# Side-chain changes in a minibinder against a DUF4286 domain-containing protein

The target was a DUF4286 domain-containing protein from Niabella.

Target sequence: MKPAFIWNVTTKVAPEIHKNWLAWLKEVHIPAYLATGCFYDALVLKLLGQEEEDGFTYAVQFYARSVTDYKVFAEQHYPALHMNMMATWGADCYGFESALEVVN

Starting binder sequence: HLIQRQIAGAKQRIANLEAAYKAAVKELFAHRDRRLARLKREHEASGGPLGDYQELVADARDRYQNIFEFLEAFYNDLMARLHQELKDLQELAN

The two are predicted to dock like this:
Amino acid sequence: MKPAFIWNVTTKVAPEIHKNWLAWLKEVHIPAYLATGCFYDALVLKLLGQEEEDGFTYAVQFYARSVTDYKVFAEQHYPALHMNMMATWGADCYGFESALEVVN
Amino acid sequence: HLIQRQIAGAKQRIANLEAAYKAAVKELFAHRDRRLARLKREHEASGGPLGDYQELVADARDRYQNIFEFLEAFYNDLMARLHQELKDLQELAN
């Protein structure tokens, strides 16, 4: 099913935490986002062609059925999830978020 | 009755955000402390220059302080908005 809206989280992950971060992503982070009821699926993308000694870059894309679902997420769920992410990995990762409307 | 439920919901959102912030701050500084402990163990194992170790510690402390400042600013801004929303609802109920 094609989403109407994608919440994209791009994260650069230090080599030292890479394995633990991927496990956390699958077992904790993605399930927490899906449990909000605002997203029905997630796609995990690894950026190719990067120097591994600098770390790894991933895009995690959360699929929403509507702009309304995204707005509920942004208002009611995002703040706590964002603070948890900042606290969990500290200085070992960083990234940015993009709100993407599907136009096709 | 609808306005009163909206007021109760807004109060619950404020309480939930405060609890999430306190947990996040606690976790962040626990993470910092583990990183500082790791730096100390690595220095003791390597026998490298004390000045290099001291720079790594200072850098780690600065990085975690910067993360805390972003976290606190994010929290303060959002709490100000939530309290204004609550105030507006309470004025409508009057």
């Amino acid at each position: 099913m094609k989403p109407a809206f994608i919440w994209n989280v791009t994260t650069k992950v230090a080599p030292e935490i890479h394995k633990n971060w991927l496990a956390w992503l699958k077992e904790v982070h993605i399930p927490a986002y899906l449990a909000t009821g605002c997203f029905y699926d997630a796609l995990v993308l690894k950026l190719l062609g990067q120097e591994e000694e600098d770390g790894f870059t991933y895009a995690v894309q959360f699929y929403a059925r509507s702009v309304t679902d995204y707005k509920v997420f942004a208002e009611q769920h995002y703040p706590a999830l964002h603070m948890n992410m900042m606290a969990t990995w500290g200085a070992d990762c960083y990234g940015f978020e993009s709100a993407l409307e599907v136009v096709n | 009755h609808l306005i009163q439920r909206q007021i109760a919901g807004a109060k619950q959102r404020i309480a939930n955000l405060e609890a999430a912030y306190k947990a996040a701050v606690k976790e962040l500084f626990a993470h910092r402390d583990r990183r500082l402990a790791r730096l100390k163990r690595e220095h003791e194992a390597s026998g490298g220059p004390l000045g290099d170790y001291q720079e790594l510690v200072a850098d780690a402390r600065d990085r975690y302080q910067n993360i805390f400042e972003f976290l606190e600013a994010f929290y303060n801004d959002l709490m100000a908005r939530l309290h204004q929303e609550l105030k507006d609802l309470q004025e409508l109920a009057n």

All structures and binding outcomes described here were computational predictions, and none was measured experimentally.

## The first binder helix and the target helix

Trial 1 introduced p.Leu28Phe into the starting design, which served as the first template, or running best. The predicted effect was negative. Leu28, in the binder's first helix, had rested against target Ala87, whereas the variant could not be placed reliably on the target. The larger ring may have been harder to accommodate in this sequence background, and the template was kept.

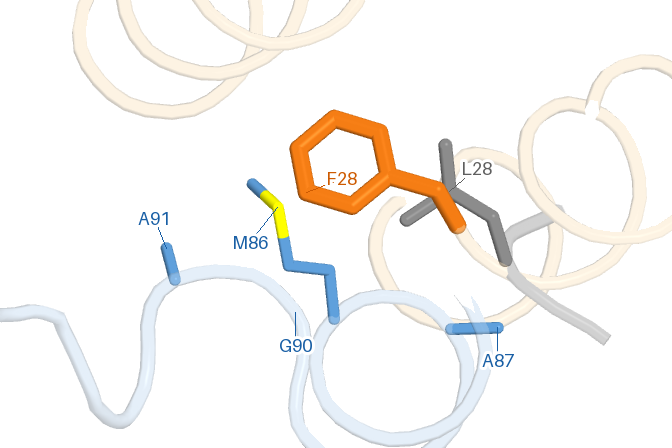
The p.Leu28Phe change beside target Met86, Ala87, Gly90 and Ala91, with the old side chain in gray, the new one in orange and target residues in blue. Dashes in these pictures mark polar contacts in a single prediction; the text counts only contacts that most of the models share.

In trial 2, p.Glu27Lys had a strongly positive predicted effect. Binder Glu27 had contacted target Ala87 and hydrogen-bonded to Thr88. Lysine lay against both and formed a hydrogen bond with target Asn84, suggesting that a long hydrogen-bond donor suited this site better than a carboxylate. Binder His31 also gained contact with target Gly90 and a hydrogen bond to the Trp89 backbone, while binder Tyr64 bonded to the backbone of target Ala91. This variant became the template.

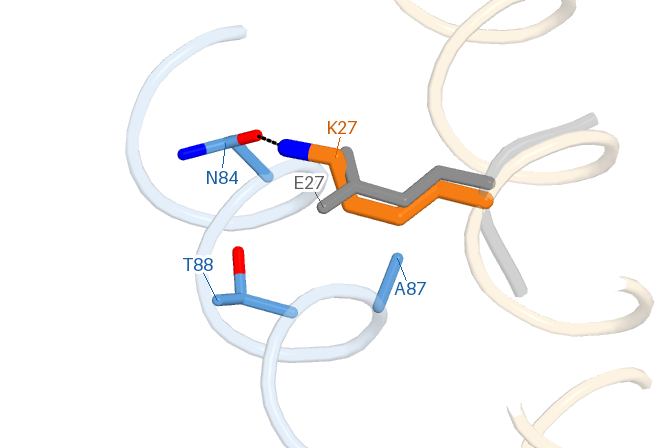
The p.Glu27Lys change with target Asn84, Ala87 and Thr88.

Trial 3 combined p.Leu17Phe with p.Leu28Phe, and the predicted effect was neutral. At binder position 17, leucine's contact with target Met83 gave way to contacts with Gln76, Pro79 and Ala80. Binder Phe28 met target Ala87 and Gly90, but binder Ile67 lost Gly90 and binder Tyr64 lost its backbone hydrogen bond. These gains and losses may have cancelled. Phenylalanine at position 28 was thus tolerated in this setting, although neither change was carried forward.

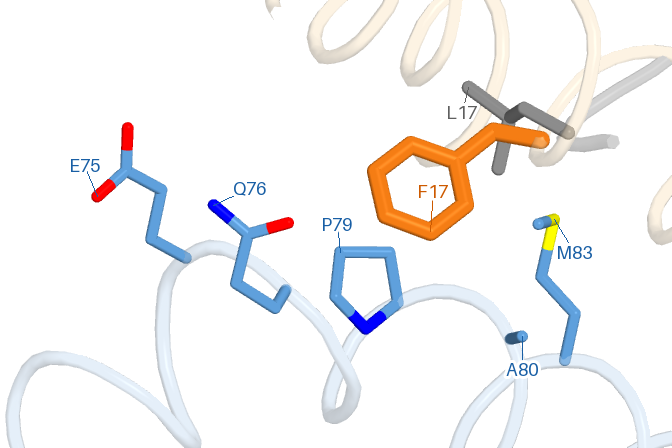
The p.Leu17Phe change among target Glu75, Gln76, Pro79, Ala80 and Met83.

For p.Ala24Glu with p.Tyr75His, in trial 4, the predicted effect was strongly negative. Binder Ala24 and Tyr75 had approached target Met83 from the first and second helices respectively, and the variant yielded no dependable arrangement of the complex. Placing a carboxylate and a polar imidazole near a hydrophobic methionine was plausibly unfavorable, but their contributions could not be separated. Both changes were dropped.

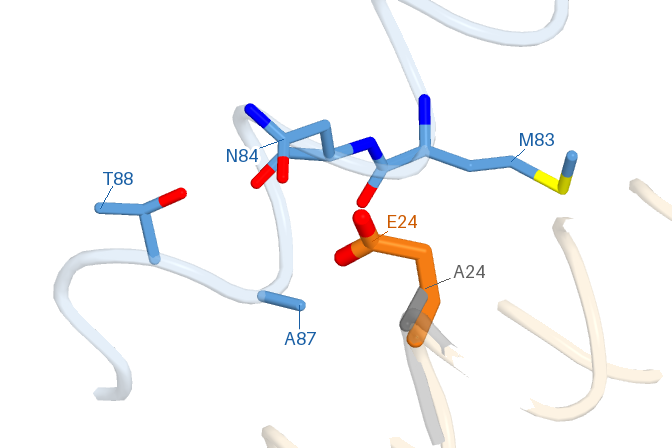
The p.Ala24Glu change, with the variant superimposed on the template's pose, near target Met83, Asn84, Ala87 and Thr88.

## The target surface from Pro79 to the Asp92 loop

Trial 5 made the single change p.Arg63Trp, with a strongly negative predicted effect. Arg63, in the binder's second helix, had leaned on Ala91 in the target loop. With tryptophan, the binder's position became uncertain. A rigid indole may have fitted this edge less readily than a flexible, charged side chain, and arginine was retained.

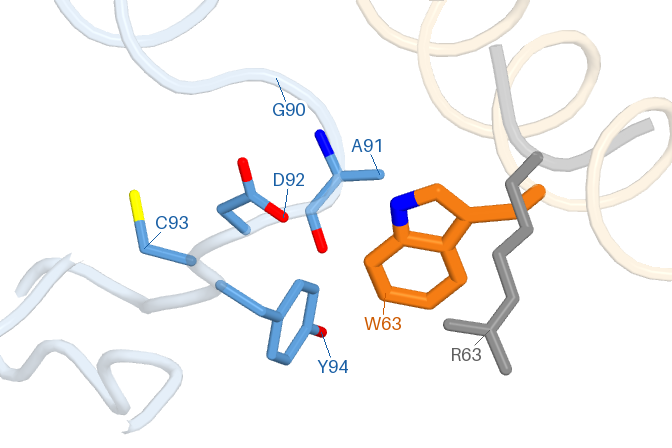
The p.Arg63Trp change alongside target residues Gly90 to Tyr94.

Trial 6 paired p.Ala20Leu with p.Leu78Phe, and the predicted effect was negative. Binder position 20 still contacted target Ala80, and position 78 still contacted target Pro79, so the added bulk found no new partners. Elsewhere, binder His31 lost target Gly90 and binder Tyr75 lost target Met83. The larger side chains may have disturbed the seating of the helices, and the template stood.

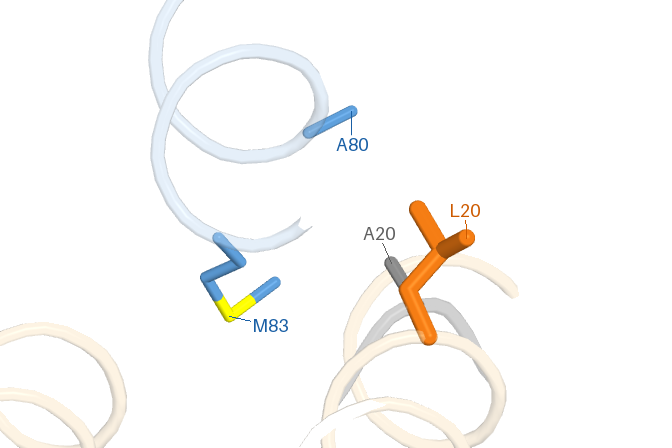
The p.Ala20Leu change opposite target Ala80 and Met83.

Together, p.Tyr21Met and p.Leu71Trp produced a strongly negative predicted effect in trial 7. Binder Tyr21 had adjoined target Met83, while binder Leu71 had touched both Met83 and Met86. No reliable binding mode emerged for the variant, which was set aside. Reshaping the hydrophobic surface around these methionines probably spoiled the fit, although this trial alone could not implicate either change.

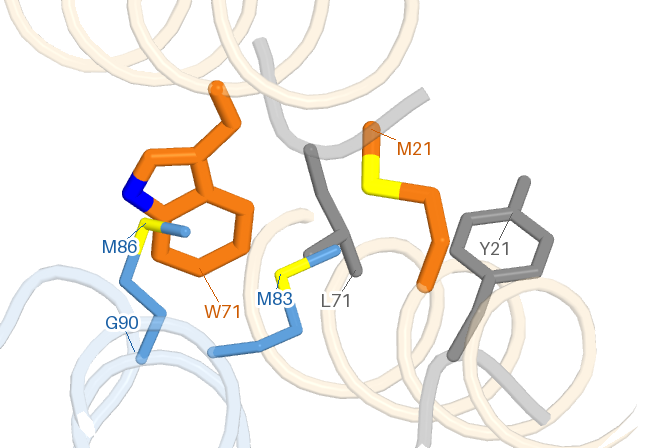
The p.Leu71Trp and p.Tyr21Met changes with target Met83, Met86 and Gly90.

In trial 8, the predicted effect of p.Phe74His was strongly negative. Phe74, on the binder's second helix, had nestled among target Tyr78, Pro79, His82 and Met83. The histidine variant had no trustworthy placement and was not kept. Histidine is aromatic but smaller and more polar, which suggested that this largely nonpolar patch needed more than a flat ring.

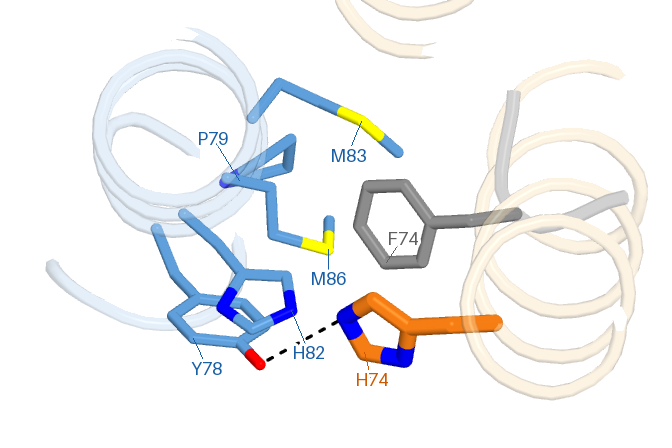
The p.Phe74His change among target Tyr78, Pro79, His82, Met83 and Met86.

Trial 9 introduced p.Arg35Tyr and p.Ile67Thr, whose joint predicted effect was strongly negative. Binder Arg35 had formed a salt bridge with target Asp92, whereas the uncharged tyrosine found no consistent partner. Binder Ile67 had covered target Gly90 and Ala91; threonine kept the former contact and hydrogen-bonded to the latter's backbone. Binder His31 also lost its interactions with target Trp89 and Gly90. The new hydrogen bond apparently failed to offset these losses, though neither change was isolated. The template was unchanged.

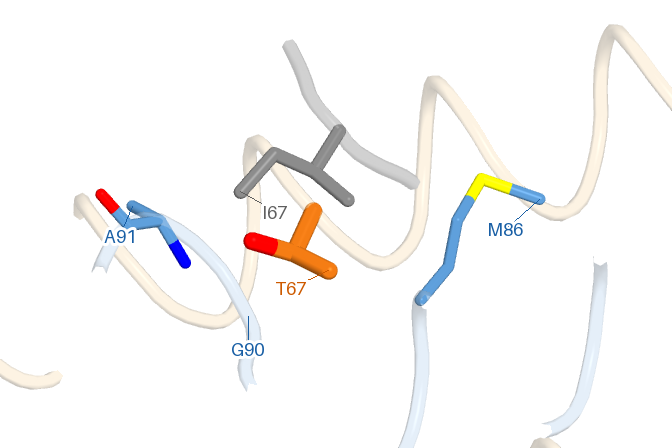
The p.Ile67Thr change next to target Met86, Gly90 and Ala91.

## The second binder helix opposite target Met83 and Met86

When trial 10 combined p.Phe74Leu with p.Tyr75Trp, the predicted effect was strongly negative. Both original binder residues had contacted target Met83, with Phe74 also reaching target Tyr78, Pro79 and His82. The variant gave no well-defined complex and was discarded. Shrinking one side chain while enlarging its neighbor presumably altered the shape of this surface, even though it remained hydrophobic.

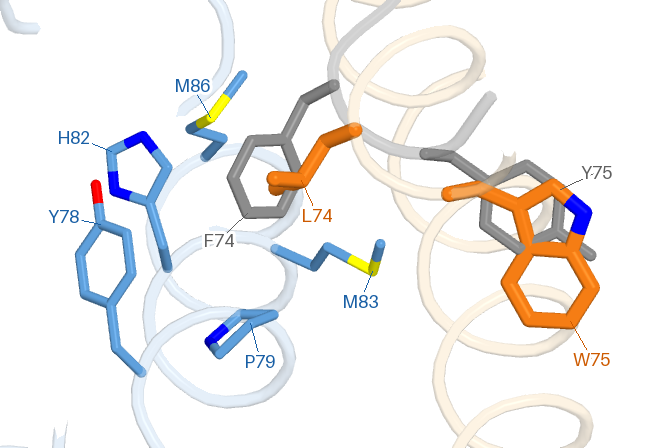
The p.Phe74Leu and p.Tyr75Trp changes facing target Tyr78, Pro79, His82, Met83 and Met86.

Trial 11 tested p.Leu71Phe and returned a strongly negative predicted effect. Phenylalanine preserved leucine's contacts with target Met83 and Met86 and added Ala87, but the binder shifted on the target. Binder His31 lost hydrogen bonds to target Asp92 and the Trp89 backbone, and binder Ile67 lost target Ala91. The ring seemed to gain local contact at the expense of the fit along the loop, so leucine stayed.

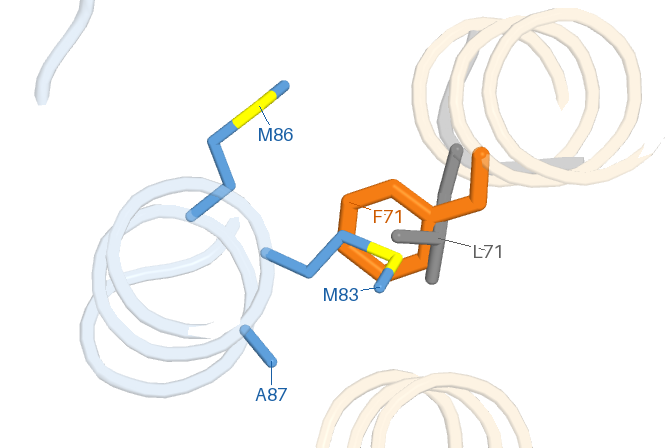
The p.Leu71Phe change against target Met83, Met86 and Ala87.

Made alone in trial 12, p.Phe74Leu had a strongly negative predicted effect. Where phenylalanine had spanned the target patch from Tyr78 to Met83, leucine left the binder without a reliable orientation. This change was therefore damaging even without the tryptophan of trial 10, and it was not adopted. Taken with the histidine result, it implied that the site favored both the breadth and the nonpolar character of a phenyl ring.

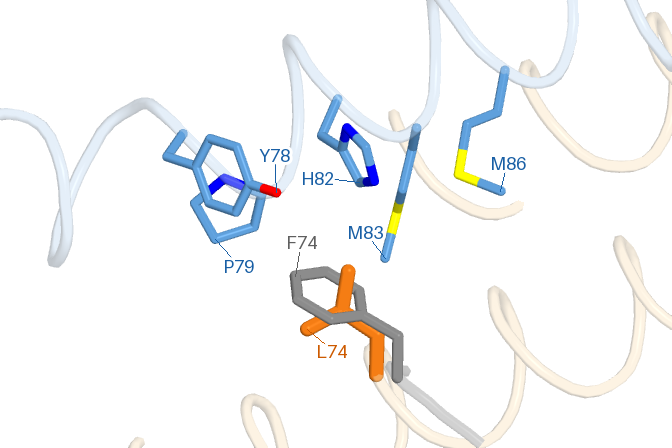
The p.Phe74Leu change with target Tyr78, Pro79, His82, Met83 and Met86.

Trial 13 isolated p.Leu71Trp, for which the predicted effect was strongly negative. Leucine's packing against target Met83 and Met86 gave way to an unresolved binding mode, so this change could have sufficed for the outcome of trial 7. Since phenylalanine had also fared poorly, the space at binder position 71 appeared too confined for a large aromatic group. The template kept Leu71.

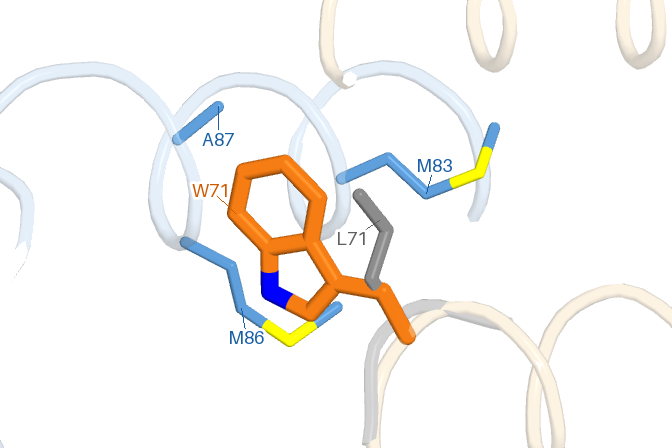
The p.Leu71Trp change, with the variant overlaid on the template's pose, beside target Met83, Met86 and Ala87.

In trial 14, p.Phe70Gln gave a positive predicted effect. Binder Phe70 had made no persistent target contact, and glutamine only grazed target Met86. Binder Arg13 gained contact with target Gln76, and binder Arg63 bonded to the backbone of target Ala91, while binder His31 lost its interactions with target Trp89 and Gly90. These contacts did not clearly explain the gain, although a polar amide may have suited the interface margin better than an unengaged ring. The variant, carrying Lys27 and Gln70, became the template.

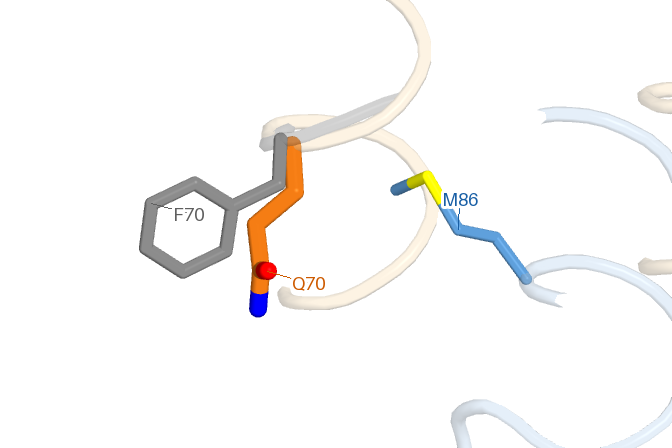
The p.Phe70Gln change near target Met86.

## The flanks of the target's methionine patch

The predicted effect of p.His31Gln, in trial 15, was neutral. Histidine and glutamine at this first-helix position both made only glancing contact with target Ala87 and Thr88, consistent with an exchange of loosely engaged polar groups. Farther away, binder Arg13 gained packing and a salt bridge with target Glu75, but binder Glu85 also came close to that like-charged residue. The change was not carried forward.

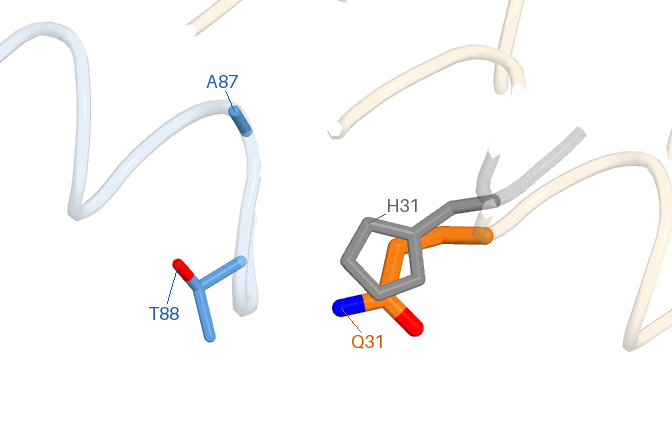
The p.His31Gln change beside target Ala87 and Thr88.

Trial 16 introduced p.Leu28Lys, and its predicted effect was strongly negative. Binder Leu28 had lain against target Ala87, and no credible placement was obtained with lysine. An alanine methyl group offers nothing to compensate a partly buried charge, which may explain why lysine fared badly where phenylalanine had been tolerated in one setting. Leucine was retained.

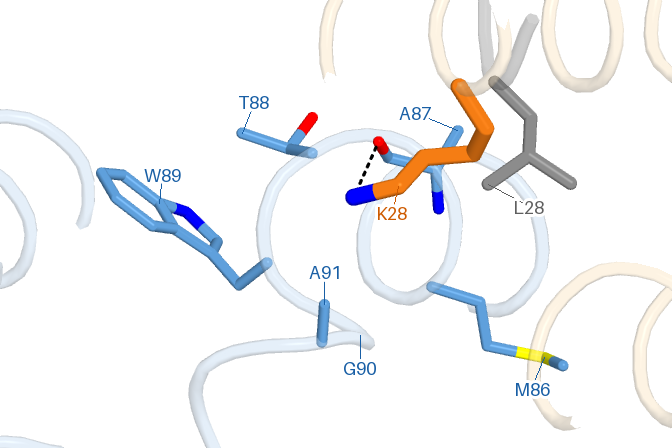
The p.Leu28Lys change with target residues Met86 to Ala91.

Trial 17 joined p.His31Asn to p.Ile67Val, with a positive predicted effect. Whereas binder His31 had merely brushed target Ala87 and Thr88, asparagine hydrogen-bonded to the Ala87 backbone. Binder Ile67 had contacted only target Gly90 in this template, but valine met Met86, Gly90 and Ala91. Binder Arg13 and Arg63 lost their packing against target Gln76 and Ala91, respectively. The smaller side chains may have allowed a closer fit where the target helix entered the loop, though neither could be credited alone. Both entered the template.

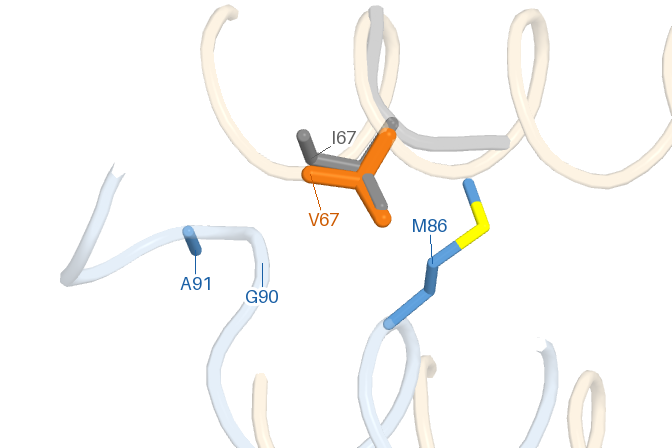
The p.Ile67Val change facing target Met86, Gly90 and Ala91.

In trial 18, p.Leu17Ala was neutral in its predicted effect. Binder Leu17 had pressed against target Met83, which alanine scarcely reached, while binder Tyr75 gained contact with the same methionine. The surrounding side chains may have made up for the lost bulk. The template remained as it was.

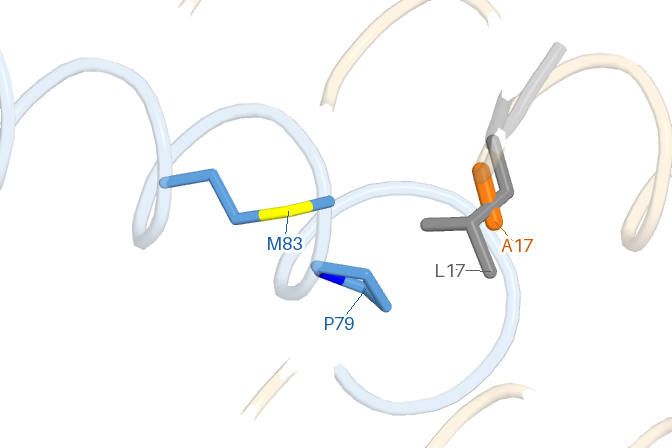
The p.Leu17Ala change near target Pro79 and Met83.

## The interface as a whole

The best design came from trial 17 and carried p.Glu27Lys, p.His31Asn, p.Ile67Val and p.Phe70Gln. Relative to the starting design, their combined predicted effect was strongly positive, and the interface was modelled with confidence.

Final binder sequence: HLIQRQIAGAKQRIANLEAAYKAAVKKLFANRDRRLARLKREHEASGGPLGDYQELVADARDRYQNVFEQLEAFYNDLMARLHQELKDLQELAN

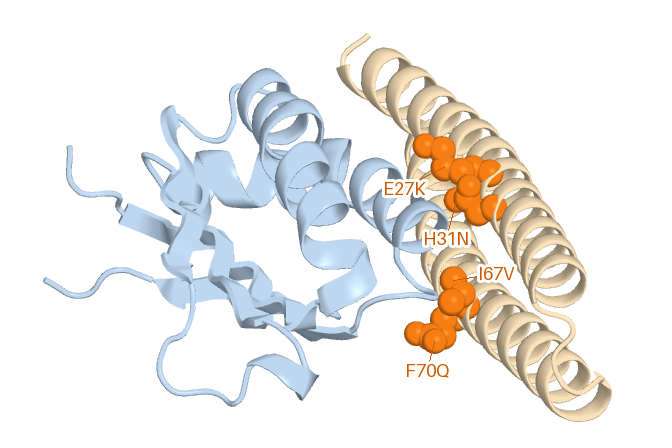
The whole final complex, with the target in pale blue, the binder in pale orange and the side chains that differ from the start as orange spheres.

The predictions favored a closely fitted hydrophobic surface around target Met83 and Met86. Its clearest requirements on the binder were phenylalanine at position 74, against target Tyr78, Pro79, His82 and Met83, and a leucine-sized side chain at position 71. Binder Tyr21, Ala24 and Tyr75 bordered this core, and Ala20 and Leu78 extended it toward target Ala80 and Pro79, although the evidence for keeping these came only from paired changes. Leucine was the most dependable residue at binder position 28, over target Ala87, while position 17 was more permissive.

Around that core, the predictions favored polar binder residues: lysine at position 27 to reach target Asn84, and glutamine at the marginal position 70. Toward the target loop, they favored the compact pairing of binder Asn31, for a backbone hydrogen bond, and Val67, for nonpolar packing, with binder Arg35 kept opposite target Asp92. The binder features predicted to be worth avoiding were large aromatics at position 71, tryptophan at 63, leucine or histidine at 74 and lysine at 28, along with the joint enlargement of positions 20 and 78, the pairing of Tyr35 with Thr67, and the polar combination of Glu24 and His75 beside target Met83.